# Reading an antibody interface on a sulfur carrier protein

The starting design is an antibody Fv, a pair of heavy and light variable domains, directed at the molybdopterin synthase sulfur carrier subunit from Chloroflexota. None of these binders has been made or assayed, so every structure and binding effect here is a prediction.

Target sequence: MEDILEIHLRLYSILREKLPSESKGQAILKLDGGASLQDLLDKFEISRKIVISLNGTHELDMSRQLQDGDRVKIFSSFSGG

Starting design: VH: QVQLVQSGAEVKKPGSSVKVSCKASGGTEDEYMLSWVRQAPGQGLEWMGSIVPFVGITNYAQKFQGRVTITADESTSTAYMELSSLRSEDTAVYYCARHTYSHSIHWGQGTLVTVSS VL: DIQMTQSPSSVSASVGDRVTITCRASQGIDNDLNWYQQKPGKAPKLLIYAASKLQSGVPSRFSGSGSGTDFTLTISSLQPEDFATYYCQQVGLLSTFGQGTKVEIK

Computed backbone of the complex, before any changes:
Amino acid sequence: MEDILEIHLRLYSILREKLPSESKGQAILKLDGGASLQDLLDKFEISRKIVISLNGTHELDMSRQLQDGDRVKIFSSFSGG
Amino acid sequence: QVQLVQSGAEVKKPGSSVKVSCKASGGTEDEYMLSWVRQAPGQGLEWMGSIVPFVGITNYAQKFQGRVTITADESTSTAYMELSSLRSEDTAVYYCARHTYSHSIHWGQGTLVTVSS
Amino acid sequence: DIQMTQSPSSVSASVGDRVTITCRASQGIDNDLNWYQQKPGKAPKLLIYAASKLQSGVPSRFSGSGSGTDFTLTISSLQPEDFATYYCQQVGLLSTFGQGTKVEIK
Repeated sequence: MEDILEIHLRLYSILREKLPSESKGQAILKLDGGASLQDLLDKFEISRKIVISLNGTHELDMSRQLQDGDRVKIFSSFSGG
Repeated sequence: QVQLVQSGAEVKKPGSSVKVSCKASGGTEDEYMLSWVRQAPGQGLEWMGSIVPFVGITNYAQKFQGRVTITADESTSTAYMELSSLRSEDTAVYYCARHTYSHSIHWGQGTLVTVSS
Repeated sequence: DIQMTQSPSSVSASVGDRVTITCRASQGIDNDLNWYQQKPGKAPKLLIYAASKLQSGVPSRFSGSGSGTDFTLTISSLQPEDFATYYCQQVGLLSTFGQGTKVEIK
């Protein structure tokens, strides 16, 4: 049984550099079932202070397991500068 | 340079609602956070909530959860704050503040809302 | 919500005095803290961001320090134009202001 998640990712601001410039910060990801938000962050080597929107809601729990079709938007915090 | 212009002063009765607008003009960026802050006469600053329009996130201070609604219309560069079930202690000057990655903060001129019978 | 406790509530000082204002967060906030000056009838003015970084156009007599939970704003030599109320703010998508410190010139 293969359990593959399709995740819709959008990266903003400086984080767009993690993707080719022509993608305009957008990607469709294929992840193994059971993958978490933290696994996604690790895949892109995101270590900055960030804010995550998961399906339009601010998500604070990086261990949260992703589901097929999840929409993940990531932007840098405005607070630290 | 960004300028924030807020709607005019309002006088409201207890139990009603008020909706204050905040229009941005000038070199506006699409990646910003806009917050609403109020100040009652002779009192300190009180944060009410924020909106991040480019991702659609809103956050409210626990005190205002359920009474405040913050929205943005990006086609008009205008944000709104609606406060319902008004009471006399909601009498205050209401400010909008815009945060961008440039580390500058732009404030509206403030809107006086007076709640009296 | 995070609570921000600011002290003192007011201070009376002379021109040339060193003034310190402290702010304590109810939990760690790293360096996500701003300091503002507000004069009567005006919107607040940003002085310090990221706990210690001086905003453009702000005189160098203003400085900020601290991280985590304990923060300090220092005015190294008080000037007549520094009569104002000062606020700290925990900054983020959720935010909280301290209650303010009124600085009065003798």

Residues are numbered sequentially along each chain, not by an antibody numbering scheme. Binder residues are always marked heavy or light.

The heavy chain's CDR-H2 lies over a strand surface and neighbouring loops of the target. Heavy Val52, Phe54, Val55 and Leu93 of the light chain's CDR-L3 all touch target Phe75, as does heavy Ile57. Nearby, heavy Met33, Phe54 and Tyr101 gather around Phe78 in the target's C-terminal tail. Charges pair up at the edges: heavy Glu31 with target Arg16, and light Asp32 with target Lys49.

Each variant is compared with the working design, the best one so far, which at first is the starting design.

## 1. Heavy Y32W

What happens when a tyrosine in CDR-H1 grows into a tryptophan?

Result: Heavy Y32W is predicted to be severely damaging. Heavy Tyr32 only grazes target Phe78, yet with tryptophan there the complex can no longer be modelled reliably. So slight a contact does not explain the loss, though the larger ring may disturb the loop's shape. The change is dropped.

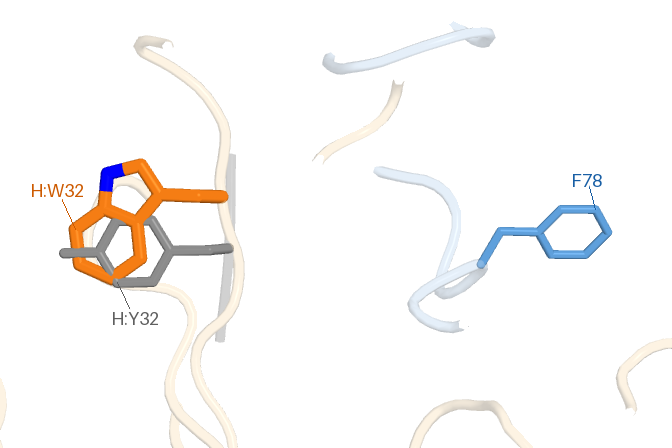
Heavy Y32W beside target Phe78, with the old side chain in gray, the new one in orange and the target's residues in blue. Here and below, any dashes link polar atoms that lie close in one sampled model; the text counts only contacts that most of the models share.

## 2. Light Q55A

Does it matter if a glutamine in CDR-L2 is trimmed to alanine?

Result: Light Q55A is predicted to be tolerated, with affinity about unchanged. Neither side chain keeps in contact with the target, so there is apparently little to gain or lose. The working design keeps its glutamine.

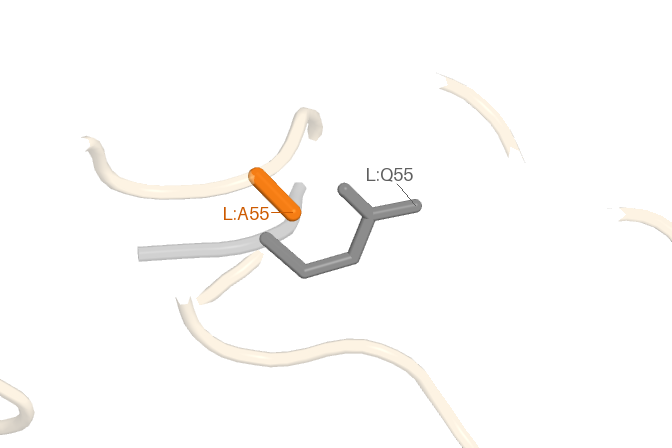
Light Q55A, with no target residue near enough to be drawn.

## 3. Heavy F54Y and heavy I57R

How does CDR-H2 respond to an added hydroxyl at one position and a positive charge at another?

Result: With heavy F54Y and I57R together, predicted affinity decreases sharply. Heavy Phe54 normally rests against target Tyr12, Phe75 and Phe78, with a backbone hydrogen bond to Tyr12, while heavy Ile57 covers target Ser53, His58 and Phe75. The variant has no dependable binding mode. Burying polar groups against these rings could be costly, but neither change can be blamed alone. Both are discarded.

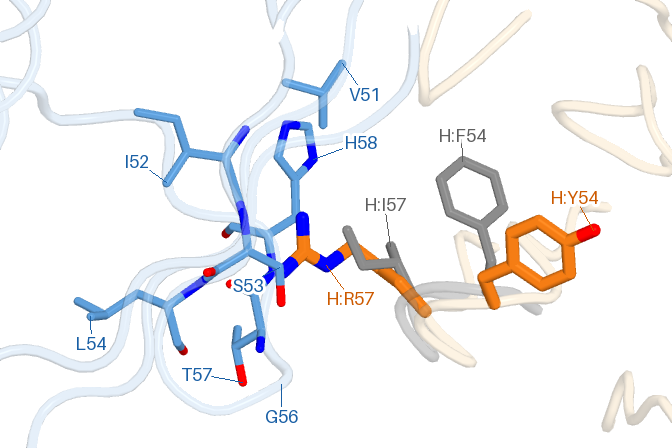
Heavy F54Y and I57R, laid onto the earlier design's pose near target Val51, Ser53, Thr57 and His58.

## 4. Light L93S

What does a small, polar serine do in place of the CDR-L3 leucine?

Result: Light L93S is expected to reduce affinity greatly. The leucine lies against target Val51, His58 and Phe75, and with serine no convincing complex emerges. Serine probably leaves this largely nonpolar patch poorly covered while offering it a hydroxyl it has little use for. Leucine stays.

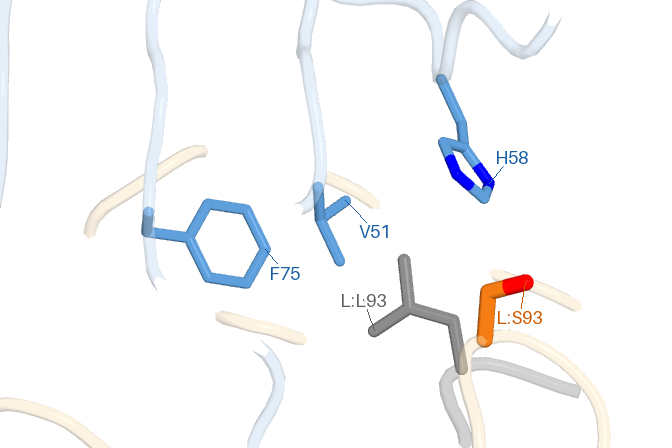
Light L93S, overlaid on the earlier design's pose beside target Val51, His58 and Phe75.

## 5. Heavy I57L

Can the interface tell isoleucine from its isomer leucine?

Result: Predicted affinity increases with heavy I57L. The leucine retains the contacts with target Ser53, His58 and Phe75 and also reaches Thr57. Its branch lies one carbon farther from the backbone, which may suit the contour where the target's strand runs into a loop, without giving up any hydrophobic character. This variant becomes the working design.

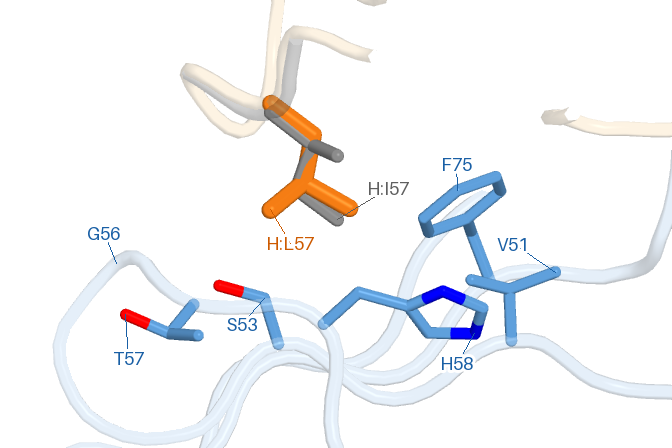
Heavy I57L among target Ser53, Thr57, His58 and Phe75.

## 6. Heavy V55W

What follows when a valine in CDR-H2 is exchanged for tryptophan?

Result: Heavy V55W is predicted to be highly damaging. The valine nestles among target Tyr12, Lys73 and Phe75, whereas the tryptophan variant cannot be placed on the target with confidence. The likely reason is space, since an indole in a niche that fits valine would push the surfaces apart. The valine is retained.

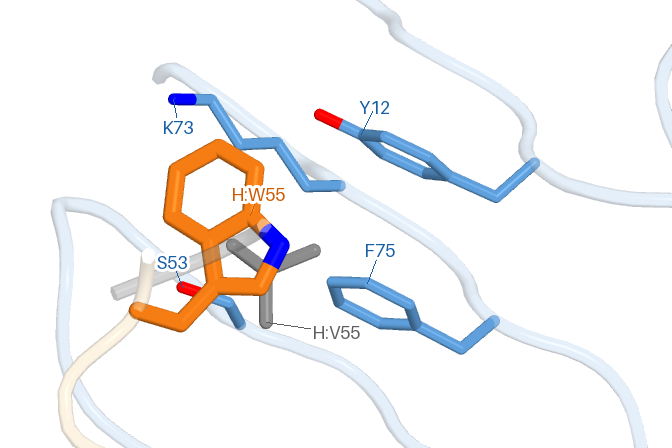
Heavy V55W next to target Tyr12, Lys73 and Phe75.

## 7. Light L93V

How does light position 93 fare with a side chain that is shorter but still nonpolar?

Result: Light L93V is expected to enhance affinity. In the current working design, light Leu93 touches target Val51 and His58 but no longer Phe75. Valine touches all of them.

The heavy chain adjusts too. Heavy Glu31 gains a hydrogen bond to target Ser13, heavy Val55 forms a backbone hydrogen bond to target Lys73, and heavy His103 meets target Gly80. In exchange, heavy Glu31 leaves target Tyr12 and heavy Leu57 leaves target Ser53. A compact side chain may let the whole Fv settle more closely while still covering the patch, as serine presumably cannot. The change is carried forward.

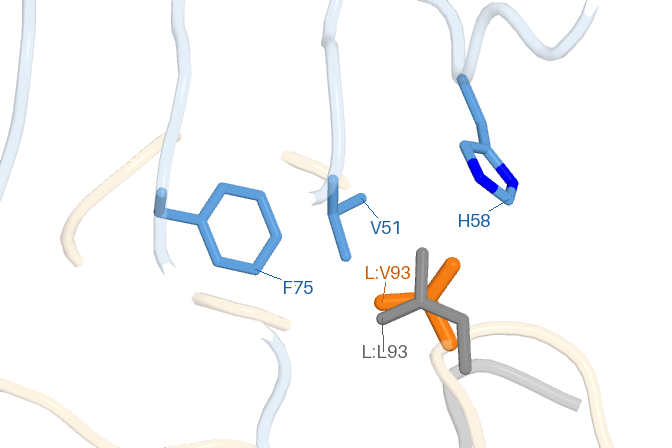
Light L93V facing target Val51, His58 and Phe75.

## 8. Light V93H

What about a histidine at the same position?

Result: With light V93H, predicted affinity decreases. Histidine keeps target His58 and reaches Leu60, but gives up Val51 and Phe75. The hydrogen bonds gained with valine, to target Ser13 and Lys73, also disappear, although heavy Glu31 pairs with target Arg16 and heavy Leu57 returns to target Ser53. The polar ring seems a poorer match for the hydrophobic patch, and valine remains.

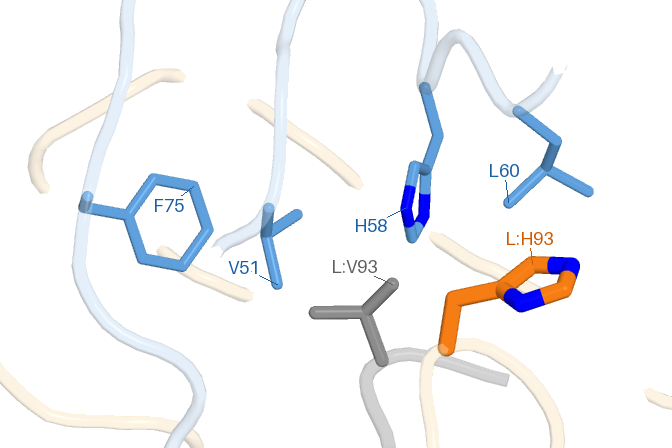
Light V93H with target Val51, His58, Leu60 and Phe75.

## 9. Heavy Y101F and light V91A

What is the effect of removing a hydroxyl in CDR-H3 while shortening a valine in CDR-L3?

Result: The combination of heavy Y101F and light V91A is expected to reduce affinity substantially. Heavy Tyr101 packs against target Ser76 and Phe78 and hydrogen-bonds to the Ser76 backbone. Phenylalanine keeps the packing and extends it to target Ser13 and Phe75, but the bond is gone. Light Ala91 still touches target Ser79, as valine does, while heavy Glu31 shifts from target Ser13 toward Tyr12.

The missing hydrogen bond is a plausible cause, but the smaller light-chain residue may contribute as well. Neither change is kept.

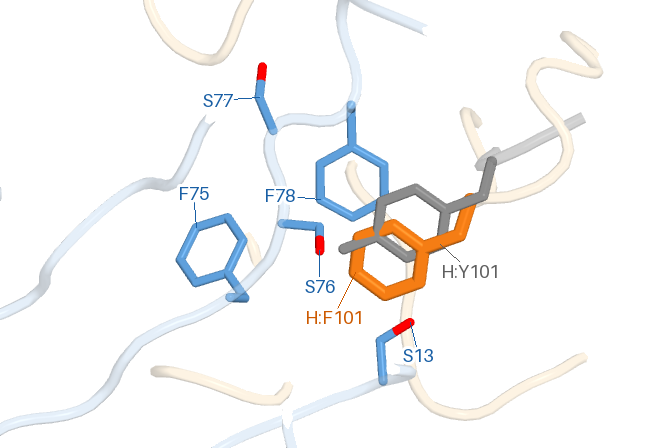
Heavy Y101F near target Ser13, Phe75, Ser76 and Phe78.

## 10. Heavy Y101I

How does an aliphatic side chain compare with the tyrosine in CDR-H3?

Result: Heavy Y101I is predicted to be strongly damaging. Isoleucine holds on to target Phe78 but loses both the packing and the hydrogen bond at Ser76. A salt bridge gained between heavy Glu31 and target Arg16 does not make up for it. Tyrosine appears to do a double job, with its ring against the tail and its hydroxyl available to the target's backbone. It stays in place.

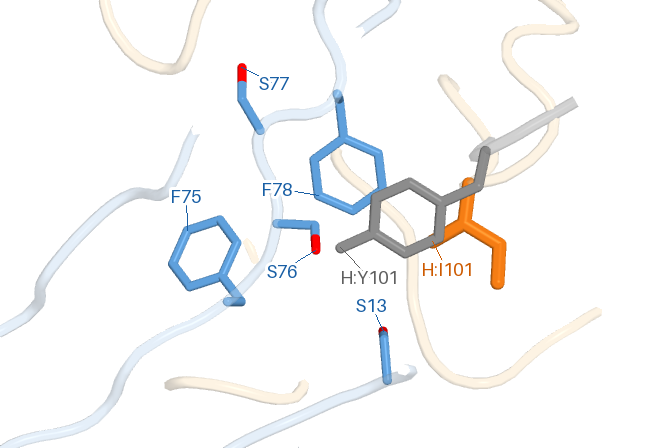
Heavy Y101I alongside target Ser76 and Phe78.

## 11. Heavy S104K and light V91F

What comes of a lysine in CDR-H3 combined with a phenylalanine in CDR-L3?

Result: Heavy S104K with light V91F is predicted to be advantageous. Light Phe91 keeps the valine's contact with target Ser79 and adds Phe78. Heavy position 104 has no lasting contact with the target as either serine or lysine. Elsewhere, heavy Glu31 forms its salt bridge with target Arg16, and heavy His99 loses touch with target Phe78.

Ring-against-ring packing is an attractive explanation, but the changes are not tried separately, and an indirect effect of the lysine remains possible. Both enter the working design.

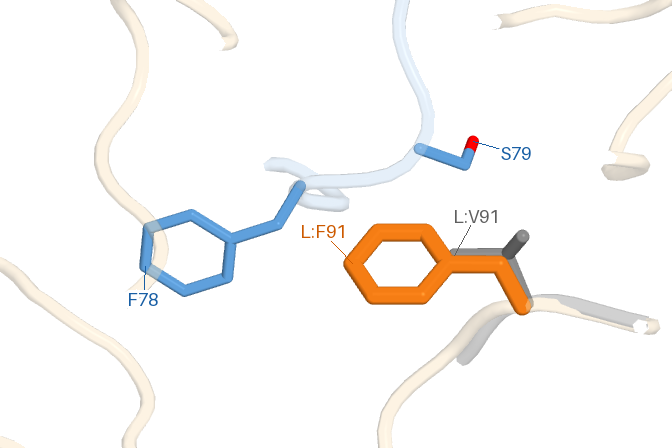
Light V91F beside target Phe78 and Ser79.

## 12. Heavy E31Y

What if the glutamate in CDR-H1 becomes a tyrosine?

Result: Predicted affinity decreases steeply with heavy E31Y. The glutamate hydrogen-bonds to target Ser13, including its backbone, and pairs with Arg16 on the adjacent helix. The tyrosine variant yields no trustworthy arrangement on the target. A bulky, neutral ring cannot form the salt bridge and probably cannot reproduce the hydrogen bonds either. Glutamate is kept.

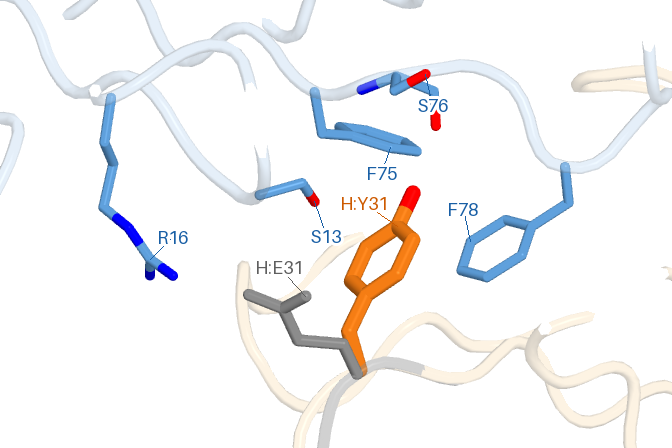
Heavy E31Y, superimposed on the earlier design's pose near target Ser13 and Arg16.

## 13. Heavy Y101I in the updated design

With heavy Lys104 and light Phe91 now present, how does isoleucine do at heavy position 101?

Result: Heavy Y101I is again expected to reduce affinity, though less drastically than before. Isoleucine once more touches only target Phe78, forfeiting the packing and hydrogen bond at Ser76, while heavy Phe54 picks up target Phe75. Light Phe91 might cushion the loss by supporting the tail, but that is conjecture. The working design keeps tyrosine.

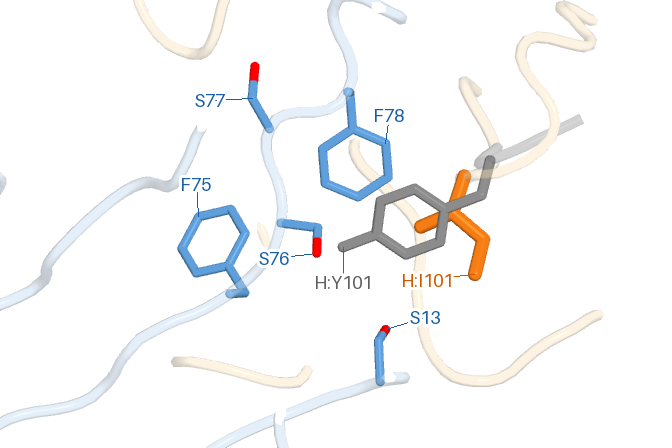
Heavy Y101I in the updated design, near target Ser76 and Phe78.

## 14. Light D32W

How does a broad aromatic surface compare with a negative charge in CDR-L1?

Result: Light D32W is predicted to be damaging. The aspartate forms a salt bridge with target Lys49 and a hydrogen bond with Ser79. Tryptophan still lies against both and adds target Ser77, and heavy His103 reaches target Gly81, but those polar interactions vanish. At this edge, matching the charge seems to count for more than covering extra surface. The change is set aside.

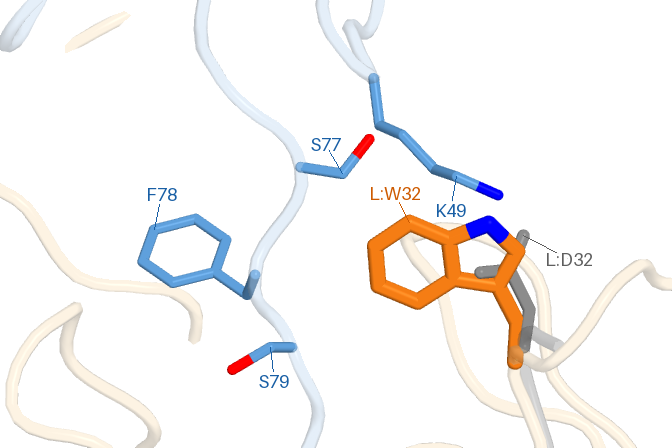
Light D32W among target Lys49, Ser77 and Ser79.

## 15. Heavy Y32L and light V93Y

What happens when CDR-H1 trades a tyrosine for leucine and CDR-L3 trades a valine for tyrosine?

Result: Together, heavy Y32L and light V93Y are expected to reduce affinity markedly. Heavy Tyr32 merely brushes target Phe78, while light Val93 sits on target Val51, His58 and Phe75. With both replaced, no reliable complex is found. Tyrosine may be too large for light position 93, in keeping with the histidine variant, but heavy position 32 has also proved sensitive, so either could be responsible. Neither is adopted.

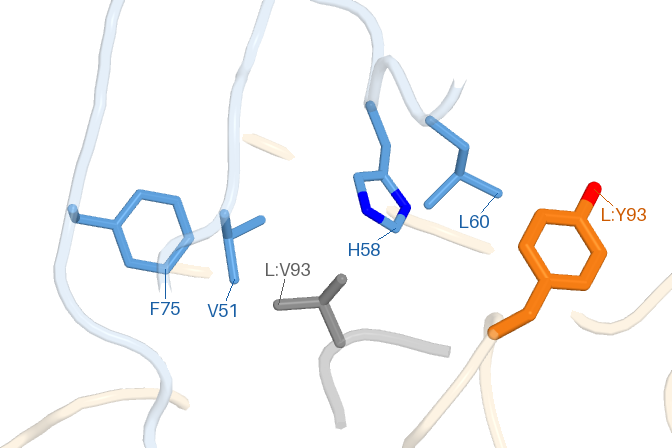
Light V93Y, laid onto the earlier design's pose by target Val51, His58, Leu60 and Phe75.

## What the target wants

The best design overall is the one from variant 11, carrying heavy I57L and S104K with light V91F and L93V. Its predicted affinity is far higher than that of the starting design, and its interface is modelled with confidence.

Final design: VH: QVQLVQSGAEVKKPGSSVKVSCKASGGTEDEYMLSWVRQAPGQGLEWMGSIVPFVGLTNYAQKFQGRVTITADESTSTAYMELSSLRSEDTAVYYCARHTYSHKIHWGQGTLVTVSS VL: DIQMTQSPSSVSASVGDRVTITCRASQGIDNDLNWYQQKPGKAPKLLIYAASKLQSGVPSRFSGSGSGTDFTLTISSLQPEDFATYYCQQFGVLSTFGQGTKVEIK

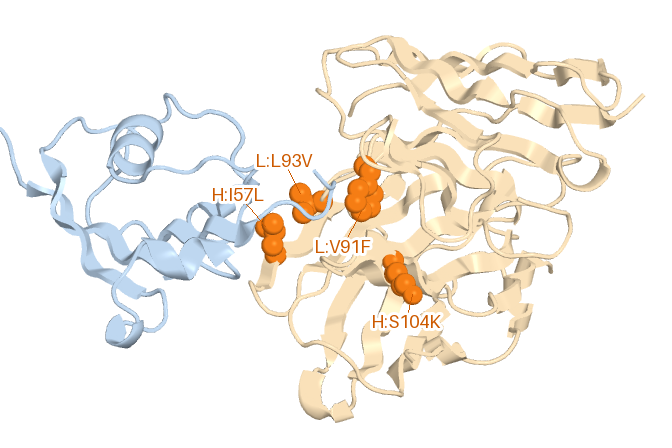
The whole final complex, with the target in pale blue, the binder in pale orange and the side chains that differ from the start as orange spheres.

The predictions favor modestly sized hydrophobic side chains around target Phe75, Val51 and His58: valine at light 93, leucine at heavy 57 and valine at heavy 55, with heavy Val52 alongside. Around target Phe78 they favor an aromatic cluster of heavy Phe54, heavy Tyr101 and light Phe91, supported by heavy Met33, although Phe91 is only ever seen together with heavy Lys104. Tyrosine suits heavy 101, probably because it also bonds to the backbone of target Ser76.

At the edges, the predictions favor acids. Heavy Glu31 meets target Ser13 and Arg16, and light Asp32 meets target Ser79 and Lys49, with light Asn31 also hydrogen-bonding to that lysine.

They argue against replacing those acids with aromatic rings, crowding heavy 55, putting polar residues at light 93, or giving heavy 101 an aliphatic side chain. Heavy Tyr32 is also best left alone, since both variants that alter it fare poorly despite its faint contact with the target.